Our target is 5-formyltetrahydrofolate cyclo-ligase from Gammaproteobacteria.

Here is the target sequence: MTVSNLIATKNGTSPANQLRHTLRERRRSLSRAEQTANAEAAAGHLIRWGIFLRYQSIALYHACDGELDPSPIIHRGFSYGKKLYLPVLRGGNKNALWFVPHHPEQRMWKNRFGIDEPDSGRNGRIAPWGLDLILLPLVGFDQMGNRLGMGGGFYDRTLAFLKWRSHWHRPTLIGMAHECQRLQKIEAHSWDIPLDGIVSESGVQLIDKGKA

And here is the minibinder we start from: MVTIRSRVKFYDENGELLDDFIHDFSIPDEEIENVSDDDEDDEDEEGLPNVPIEMFNIEKLSENSRKIFVKHSKKYLKAIAEFLDADKIELYVL

Predicted starting complex, target first:
């Protein structure tokens, strides 16, 4: 059972939920060979783009439900001595995330949404403003950096502070998605936090948001 | 480009440290040259906590850089304080 399935069954009539359903089906329709090829291609693009020269502390995720898999970047990040982090549920009544260190051969457990979390508790946890880069999974995206997530609001609440970031540099937000998840346009609200870039099997695309 | 490096500390109601980090704040030269004396300090902070912010060493900054830095830092730091459930913020220009 995945978080996306839980959300979709509870709220299946809104236009945004219909779009999420369609895009998740596209993502799921990729064969395992296609998913593997896309993951390797995306990792190659990130490495050639200089992800490990640009960033020291990097949050990633464990792919589920056909998401573009960052595992090749995770492995290379360890070999380059990077500080890697995985999201964990913050707990309480907050739909938000902390980030905890991720180590090779780390023990994992599944949270109440079936998502793997490190079994180290919250030792070494870091808030999102303490990270250089966050790689996050998407359901959909457009050329302007707007994104469609799973509908639970975890990344939205976690990243809400970035609404007022203006001149602060960290973290950089890069979405990971297969090209089949691309949309021409996503309706965005003024309070939505757009991506700084997107990586897919086709390349890394940086979004110019008029920061100067 | 002017980059302002600061250290920011967040405390709970008992004075315990919740977070402590260093951030860079970057201002393009053209923005510094075009600073207006607007009264935008009254901008709507609806939904942000009323957490006191004490700023240290801010006199190191030029007048124009300081105006830009203070204006934009208030909302950003209060949003972080809300995430942390902080009751006090200290900022140190380095």
């Amino acid at each position: 059972m995945t978080v996306s399935n839980l959300i979709a069954t509870k709220n299946g009539t809104s236009p945004a939920n219909q779009l999420r359903h369609t895009l998740r089906e596209r993502r799921r329709s990729l064969s395992r060979a296609e998913q593997t090829a896309n993951a390797e291609a995306a990792a190659g693009h990130l490495i050639r783009w200089g992800i490990f020269l640009r960033y020291q502390s990097i949050a990633l995720y464990h792919a589920c439900d056909g998401e573009l898999d960052p595992s090749p970047i995770i492995h290379r990040g360890f070999s380059y001595g990077k500080k890697l982090y995985l999201p964990v549920l913050r707990g309480g009544n907050k739909n938000a995330l902390w980030f905890v260190p991720h180590h090779p051969e780390q023990r994992m457990w599944k949270n109440r949404f079936g998502i793997d979390e490190p079994d180290s508790g919250r030792n070494g946890r870091i808030a999102p403003w303490g990270l250089d880069l966050i790689l996050l999974p998407l359901v959909g995206f457009d050329q302007m950096g707007n994104r469609l997530g799973m509908g639970g609001g975890f990344y939205d609440r976690t990243l809400a502070f970035l609404k007022w970031r203006s001149h602060w540099h960290r973290p950089t937000l890069i979405g990971m998605a297969h090209e089949c998840q691309r949309l021409q346009k996503i309706e965005a609200h003024s309070w939505d936090i757009p991506l700084d870039g997107i990586v897919s099997e086709s390349g890394v695309q940086l979004i110019d948001k008029g920061k100067a | 480009m002017v980059t302002i490096r600061s250290r920011v500390k967040f405390y709970d109601e008992n004075g315990e440290l919740l977070d402590d980090f260093i951030h860079d704040f970057s201002i393009p030269d053209e923005e510094i040259e075009n600073v207006s004396d607007d009264d935008e300090d009254d901008e709507d902070e609806e939904g942000l906590p009323n957490v006191p912010i004490e700023m240290f060493n801010i006199e190191k900054l030029s007048e124009n850089s300081r105006k830009i830095f203070v204006k934009h830092s208030k909302k950003y730091l209060k949003a972080i304080a809300e995430f942390l459930d902080a009751d006090k913020i200290e900022l140190y220009v380095l």

All the structures and binding outcomes you will meet here are computed, and none is measured.

## Variant 1: Positions 48 and 76

We begin with two binder mutations, Leu48 to Val and Tyr76 to Trp. Predicted affinity decreases, so the starting design remains our reference. Valine still touches the target's Trp164, as leucine does. On helix 3, however, Tyr76 lies against the target's Phe161, Trp164, Arg165 and Trp168, and tryptophan keeps only Phe161 and Trp168. The larger ring may fit this spot poorly, although we cannot separate the two mutations.

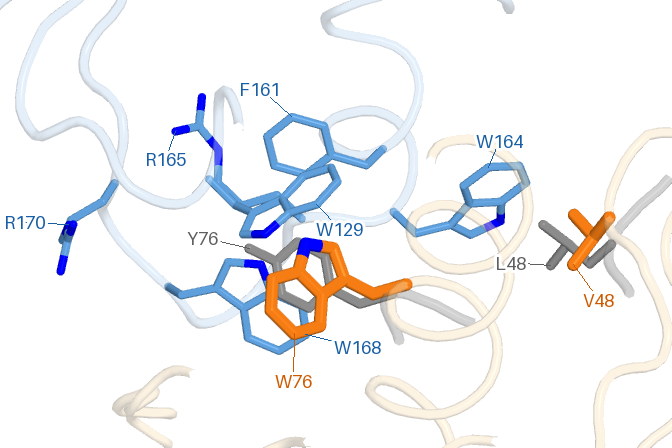
Tyr76 to Trp and Leu48 to Val, with old side chains in gray, new ones in orange, and target residues including Phe161, Trp164 and Trp168 in blue. The close-ups each come from a single predicted structure, whose polar contacts are dashed; only those that persist from model to model count as bonds in the text.

## Variant 2: Positions 25 and 76

Next come Phe25 to Ile and Tyr76 to Arg, a pair that is inferior by the score. Isoleucine keeps the target's His167 but lets go of Trp168. Arginine hydrogen-bonds to the target backbone at Trp164 and Ser166, while giving up tyrosine's packing against Trp164 and Arg165. The new bonds apparently do not repay the loss of two aromatic rings.

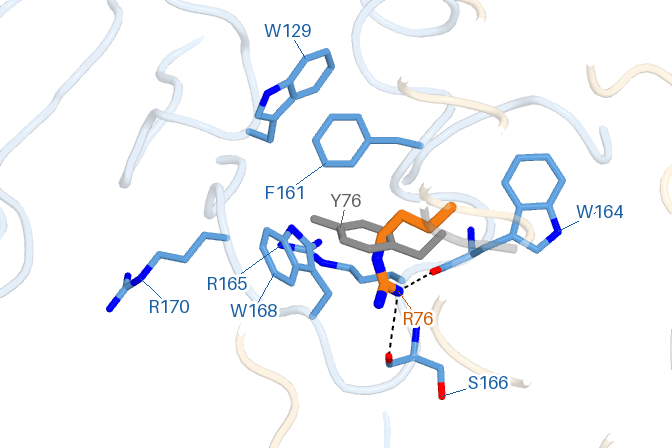
Tyr76 to Arg, with target residues including Phe161, Trp164, Ser166 and Trp168.

## Variant 3: Positions 68 and 76

What if Tyr76 to Arg comes with Ile68 to Val? That is computed to be unfavorable. Position 68 only grazes the target's His167 either way, while arginine again trades packing on the target's Trp164 and Arg165 for hydrogen bonding to the backbone. With such a mild partner mutation, suspicion falls on the loss of tyrosine.

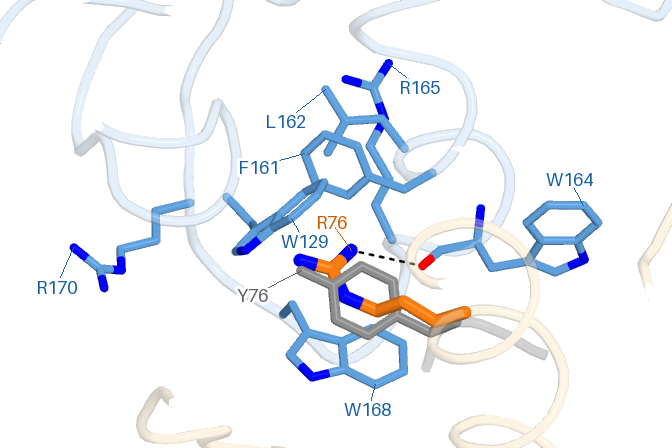
Tyr76 to Arg, with target residues including Phe161, Trp164, Arg165 and Trp168.

## Variant 4: Positions 75 and 80

Now we take Lys75 to Arg and Ile80 to Met, both on helix 3. Predicted affinity increases, and this becomes the reference. The partners stay the same: the target's Trp164 for position 75, and its Trp129 and Phe161 for position 80. Arginine's flat guanidinium group may lie better on an indole ring, and flexible methionine may settle better between aromatics, but neither mutation can claim the gain alone.

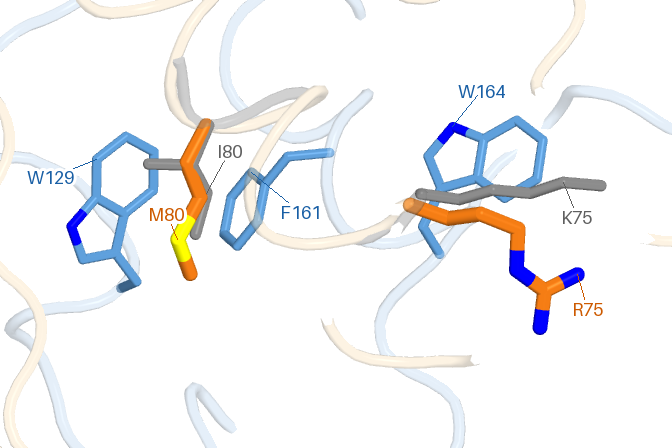
Ile80 to Met and Lys75 to Arg, with the target's Trp129, Phe161 and Trp164.

## Variant 5: Positions 73 and 84

With Ser73 to Met and Leu84 to Trp, the design is inferior to the new reference by the score. Serine sits against the target's Trp168, which methionine hardly reaches. Tryptophan keeps the target's Trp98 and Trp129 and adds Ala127, but next door the binder's Asp85 loses its salt bridge to the target's Arg90. Perhaps the added bulk displaces this end of the helix.

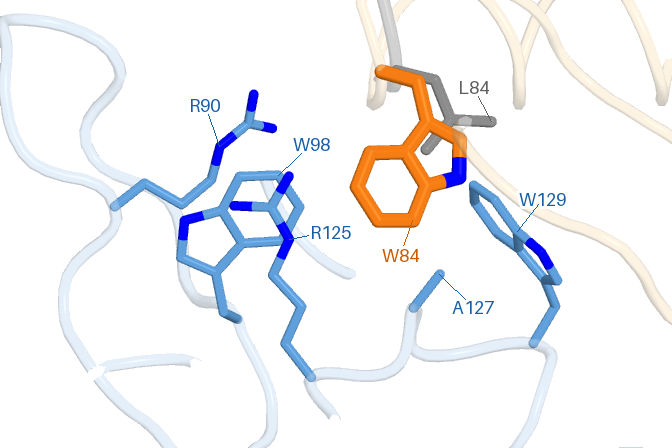
Leu84 to Trp, with target residues including Arg90, Trp98, Ala127 and Trp129.

## Variant 6: Positions 26 and 72

Ser26 to Asp arrives together with His72 to Tyr. The pair is computed to be favorable, and both are carried forward. Position 26 gives up hydrogen bonds to the target's His167 and His169 and now rests against His167. Tyr72 touches the target's Ser166 without histidine's hydrogen bond. Elsewhere, the binder's Pro28 meets His167, and its Tyr76 gains a hydrogen bond to the target's Trp168. These mixed changes do not clearly explain the gain.

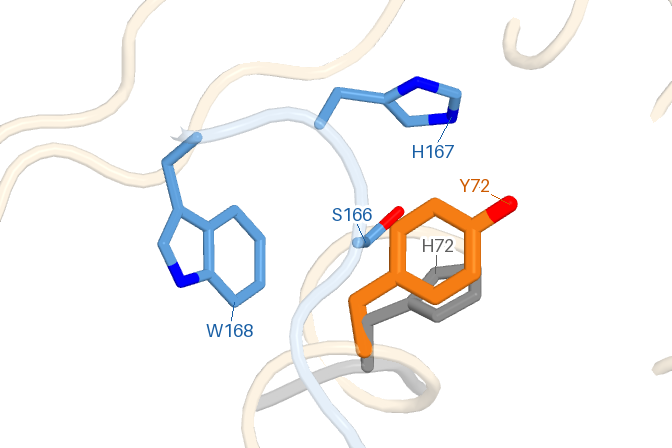
His72 to Tyr, with the target's Ser166, His167 and Trp168.

## Variant 7: Positions 48 and 75

Consider Leu48 to Phe with Arg75 to Leu. Predicted affinity decreases sharply. Both positions still touch the target's Trp164, and the only loss is a hydrogen bond from the binder's His23 to the target's Trp168. That hardly explains so large a drop, though Trp164 may be sensitive to the shape and charge of its neighbors.

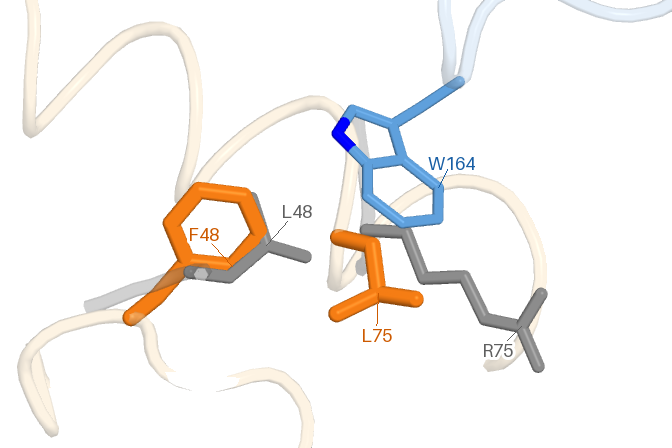
Arg75 to Leu and Leu48 to Phe, with the target's Trp164.

## Variant 8: Positions 76 and 84

Here we have Tyr76 to Phe and Leu84 to Phe, and the result is far inferior by the score. Both positions keep their packing partners. Without its hydroxyl, though, residue 76 loses its hydrogen bond to the target's Trp168, and the binder's His23 loses its own as well. The hydroxyl may matter, but so may a rigid ring at 84 beside the target's Trp98 and Trp129.

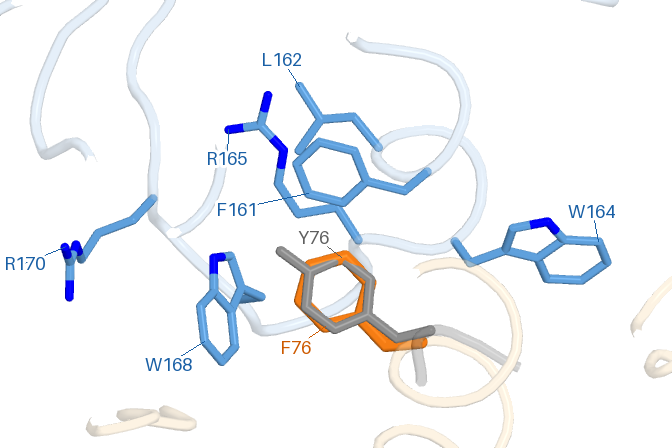
Tyr76 to Phe, with target residues including Phe161, Trp164, Arg165 and Trp168.

## Variant 9: Positions 19 and 72

The next pair, Asp19 to Gly and Tyr72 to Asp, is computed to be strongly unfavorable. Glycine removes a hydrogen bond to the target's Trp129 and could loosen strand 2. Asp72 hydrogen-bonds to the target's Ser166 and His167, where tyrosine simply leans on Ser166. Notice that new hydrogen bonds are again no guarantee of improvement.

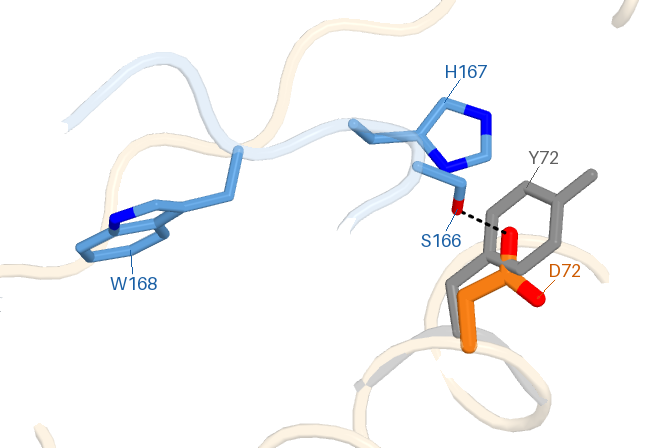
Tyr72 to Asp, with the target's Ser166, His167 and Trp168.

## Variant 10: Positions 21 and 48

When we change Phe21 to His and Leu48 to Phe, predicted affinity decreases steeply. His21 still meets the target's Trp129 and Phe48 its Trp164, but the binder's Ala79 loses touch with Trp164. Phe48 has now appeared in two large losses, so it may crowd that tryptophan. The more polar histidine could also be a poorer partner for Trp129.

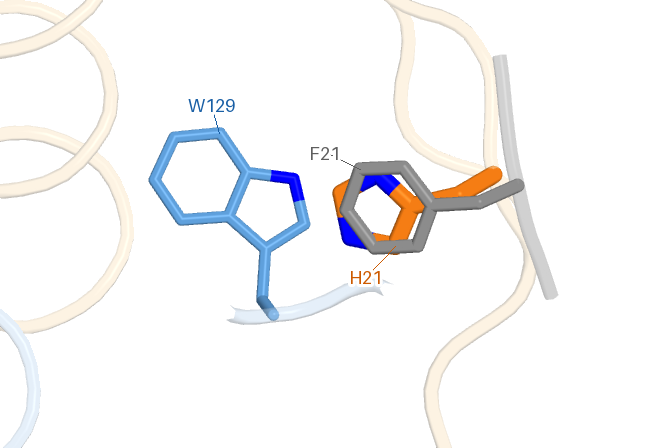
Phe21 to His, with the target's Trp129.

## Variant 11: Positions 80 and 85

Now take Met80 to Tyr and Asp85 to Asn. By the score, this variant is far inferior. In the reference, Met80 nestles against the target's Trp129 and Phe161, and Asp85 forms salt bridges with its Arg90 and Lys94. The variant cannot be placed reliably on the target, so we have no new contacts to read. Crowding and lost charge are both plausible causes.

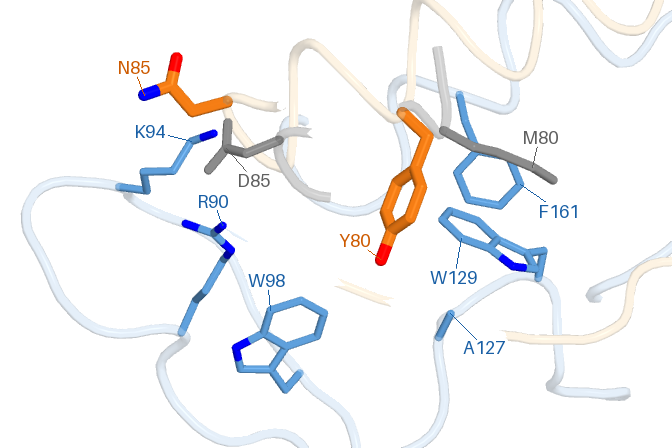
Met80 to Tyr and Asp85 to Asn, with target residues including Arg90, Lys94, Trp129 and Phe161.

## Variant 12: Positions 20 and 23

On strand 2, we change Asp20 to Glu and His23 to Asp. The variant is superior by the score and becomes the reference. Position 20 has no lasting target contact in either form. His23 engages only the target's Trp168, whereas Asp23 lies along Trp168, His169 and Arg170, hydrogen-bonds to the backbone of the latter two, and forms a salt bridge with Arg170.

On either side, the binder's Ile22 and Asp24 gain backbone hydrogen bonds to that same loop, although its Tyr76 loses the bond to Trp168. A short acidic side chain drawing the strand toward a basic loop is the likely explanation, but Asp23 is not tested alone.

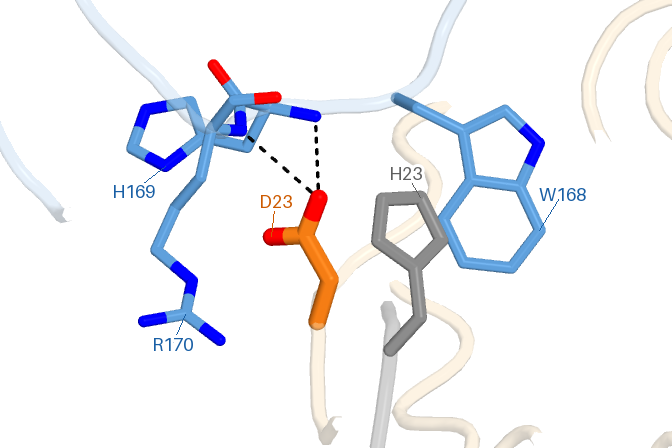
His23 to Asp, with the target's Trp168, His169 and Arg170.

## Variant 13: Positions 35 and 63

Val35 to Ala and Glu63 to Pro leave predicted affinity essentially unchanged, and the reference stays. Position 35 is in a loop and position 63 in helix 3. Neither engages the target consistently before or after, which fits the neutral result.

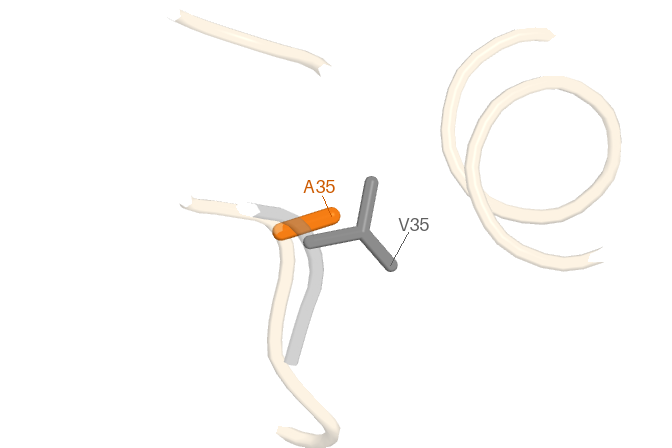
Val35 to Ala, with no target residue near enough to show.

## Variant 14: Positions 73 and 84

How about Ser73 to Arg with Leu84 to Phe? This is computed to be highly unfavorable. Arginine still touches the target's Trp168 but lacks serine's hydrogen bond, and the binder's Asp23 loses its hold on the target's His169. A long side chain at 73 may disturb that loop. Phe84 keeps the target's Trp98 and Trp129, yet features in a second large loss, so either mutation could be responsible.

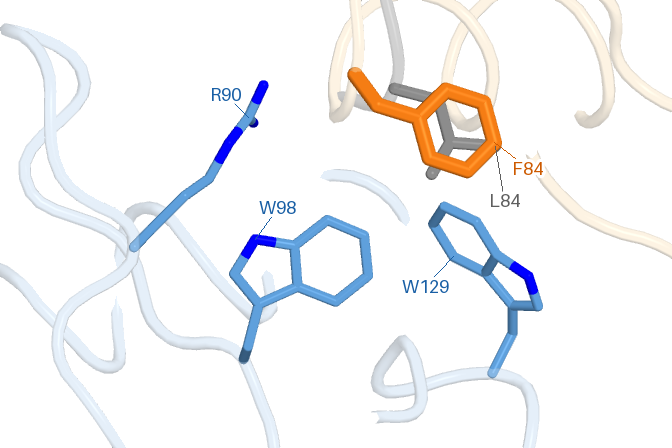
Leu84 to Phe, with the target's Arg90, Trp98 and Trp129.

## Variant 15: Positions 24 and 76

With Asp24 to Leu and Tyr76 to Lys, we see a large decrease in predicted affinity. Position 24 loses its backbone pairing with the target's His169. Lysine keeps the target's Phe161 and Trp168, but drops Trp164, Arg165 and the hydrogen bond that tyrosine now makes to the Arg170 backbone. Both strand and helix seem to loosen their grip.

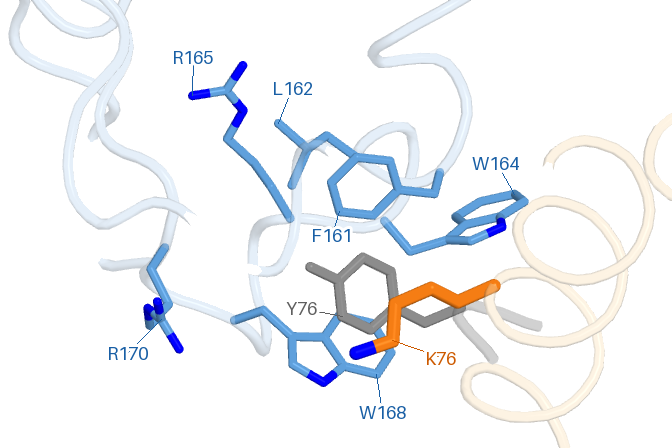
Tyr76 to Lys, with target residues including Phe161, Trp164, Trp168 and Arg170.

## Variant 16: Positions 31 and 69

Glu31 to Arg, paired with Phe69 to Tyr, is markedly inferior by the score. Glu31, on helix 1, hydrogen-bonds to the target's His167, and Phe69 rests against its Trp168. Neither replacement holds on to the target. Positive charge may be unwelcome near this basic loop, and the added hydroxyl may not suit the space beside Trp168.

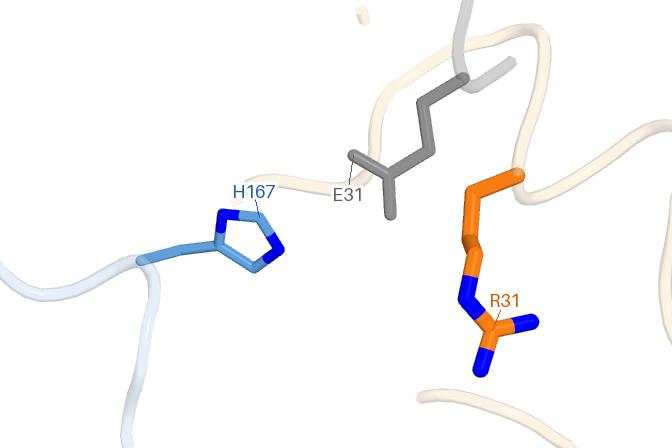
Glu31 to Arg, with the target's His167.

## Variant 17: Positions 21 and 80

We turn to Phe21 to Tyr and Met80 to Val, for which predicted affinity decreases. Both positions still touch the target's Trp129, but the shorter valine no longer reaches its Phe161, and the binder's Asp19 loses its hydrogen bond to Trp129. Reach at position 80 probably matters, though the new hydroxyl at 21 may contribute.

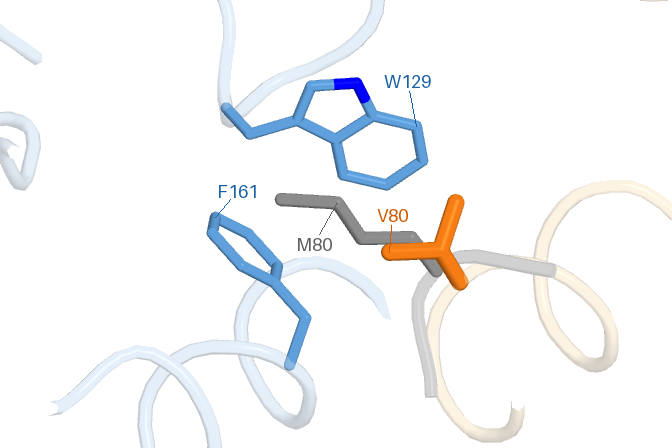
Met80 to Val, with the target's Trp129 and Phe161.

## What the predictions favor

The best design is variant 12, far superior to the start by the score. It carries Asp20 to Glu, His23 to Asp, Ser26 to Asp, His72 to Tyr, Lys75 to Arg and Ile80 to Met.

Here is its sequence: MVTIRSRVKFYDENGELLDEFIDDFDIPDEEIENVSDDDEDDEDEEGLPNVPIEMFNIEKLSENSRKIFVKYSKRYLKAMAEFLDADKIELYVL

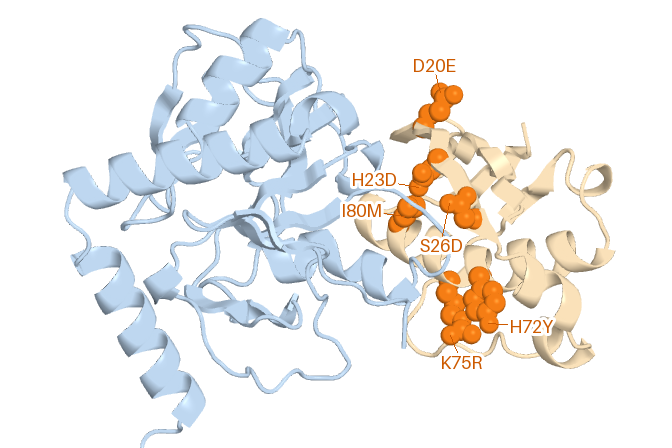
The whole final complex, with the target in pale blue, the binder in pale orange, and side chains that differ from the start as orange spheres.

So what does this target want? Our mutations all come in pairs, so preferences at single positions are inferences. Along the target's loop from Ser166 to Arg170, the predictions favor a binder strand held by backbone hydrogen bonds at 22, 24 and 26, with acidic side chains nearby: Asp23 for the target's Arg170 and Glu31 for its His167. The binder's Phe25, Phe69, Tyr72 and small Ser73 complete the fit to that loop.

Against the target's aromatic surface, they favor Tyr76 with both ring and hydroxyl, Arg75 and Leu48 on the target's Trp164, and flexible Met80 spanning its Trp129 and Phe161. The binder's Asp19, Phe21, Phe83 and Leu84 surround Trp129, and its Asp85 pairs with the target's Arg90 and Lys94.

The predictions argue against replacing Tyr76, putting aromatic rings at 48 or 84, lengthening residue 73, or placing valine or tyrosine at 80. They also disfavor the variants that remove the acids at 19, 31 or 85.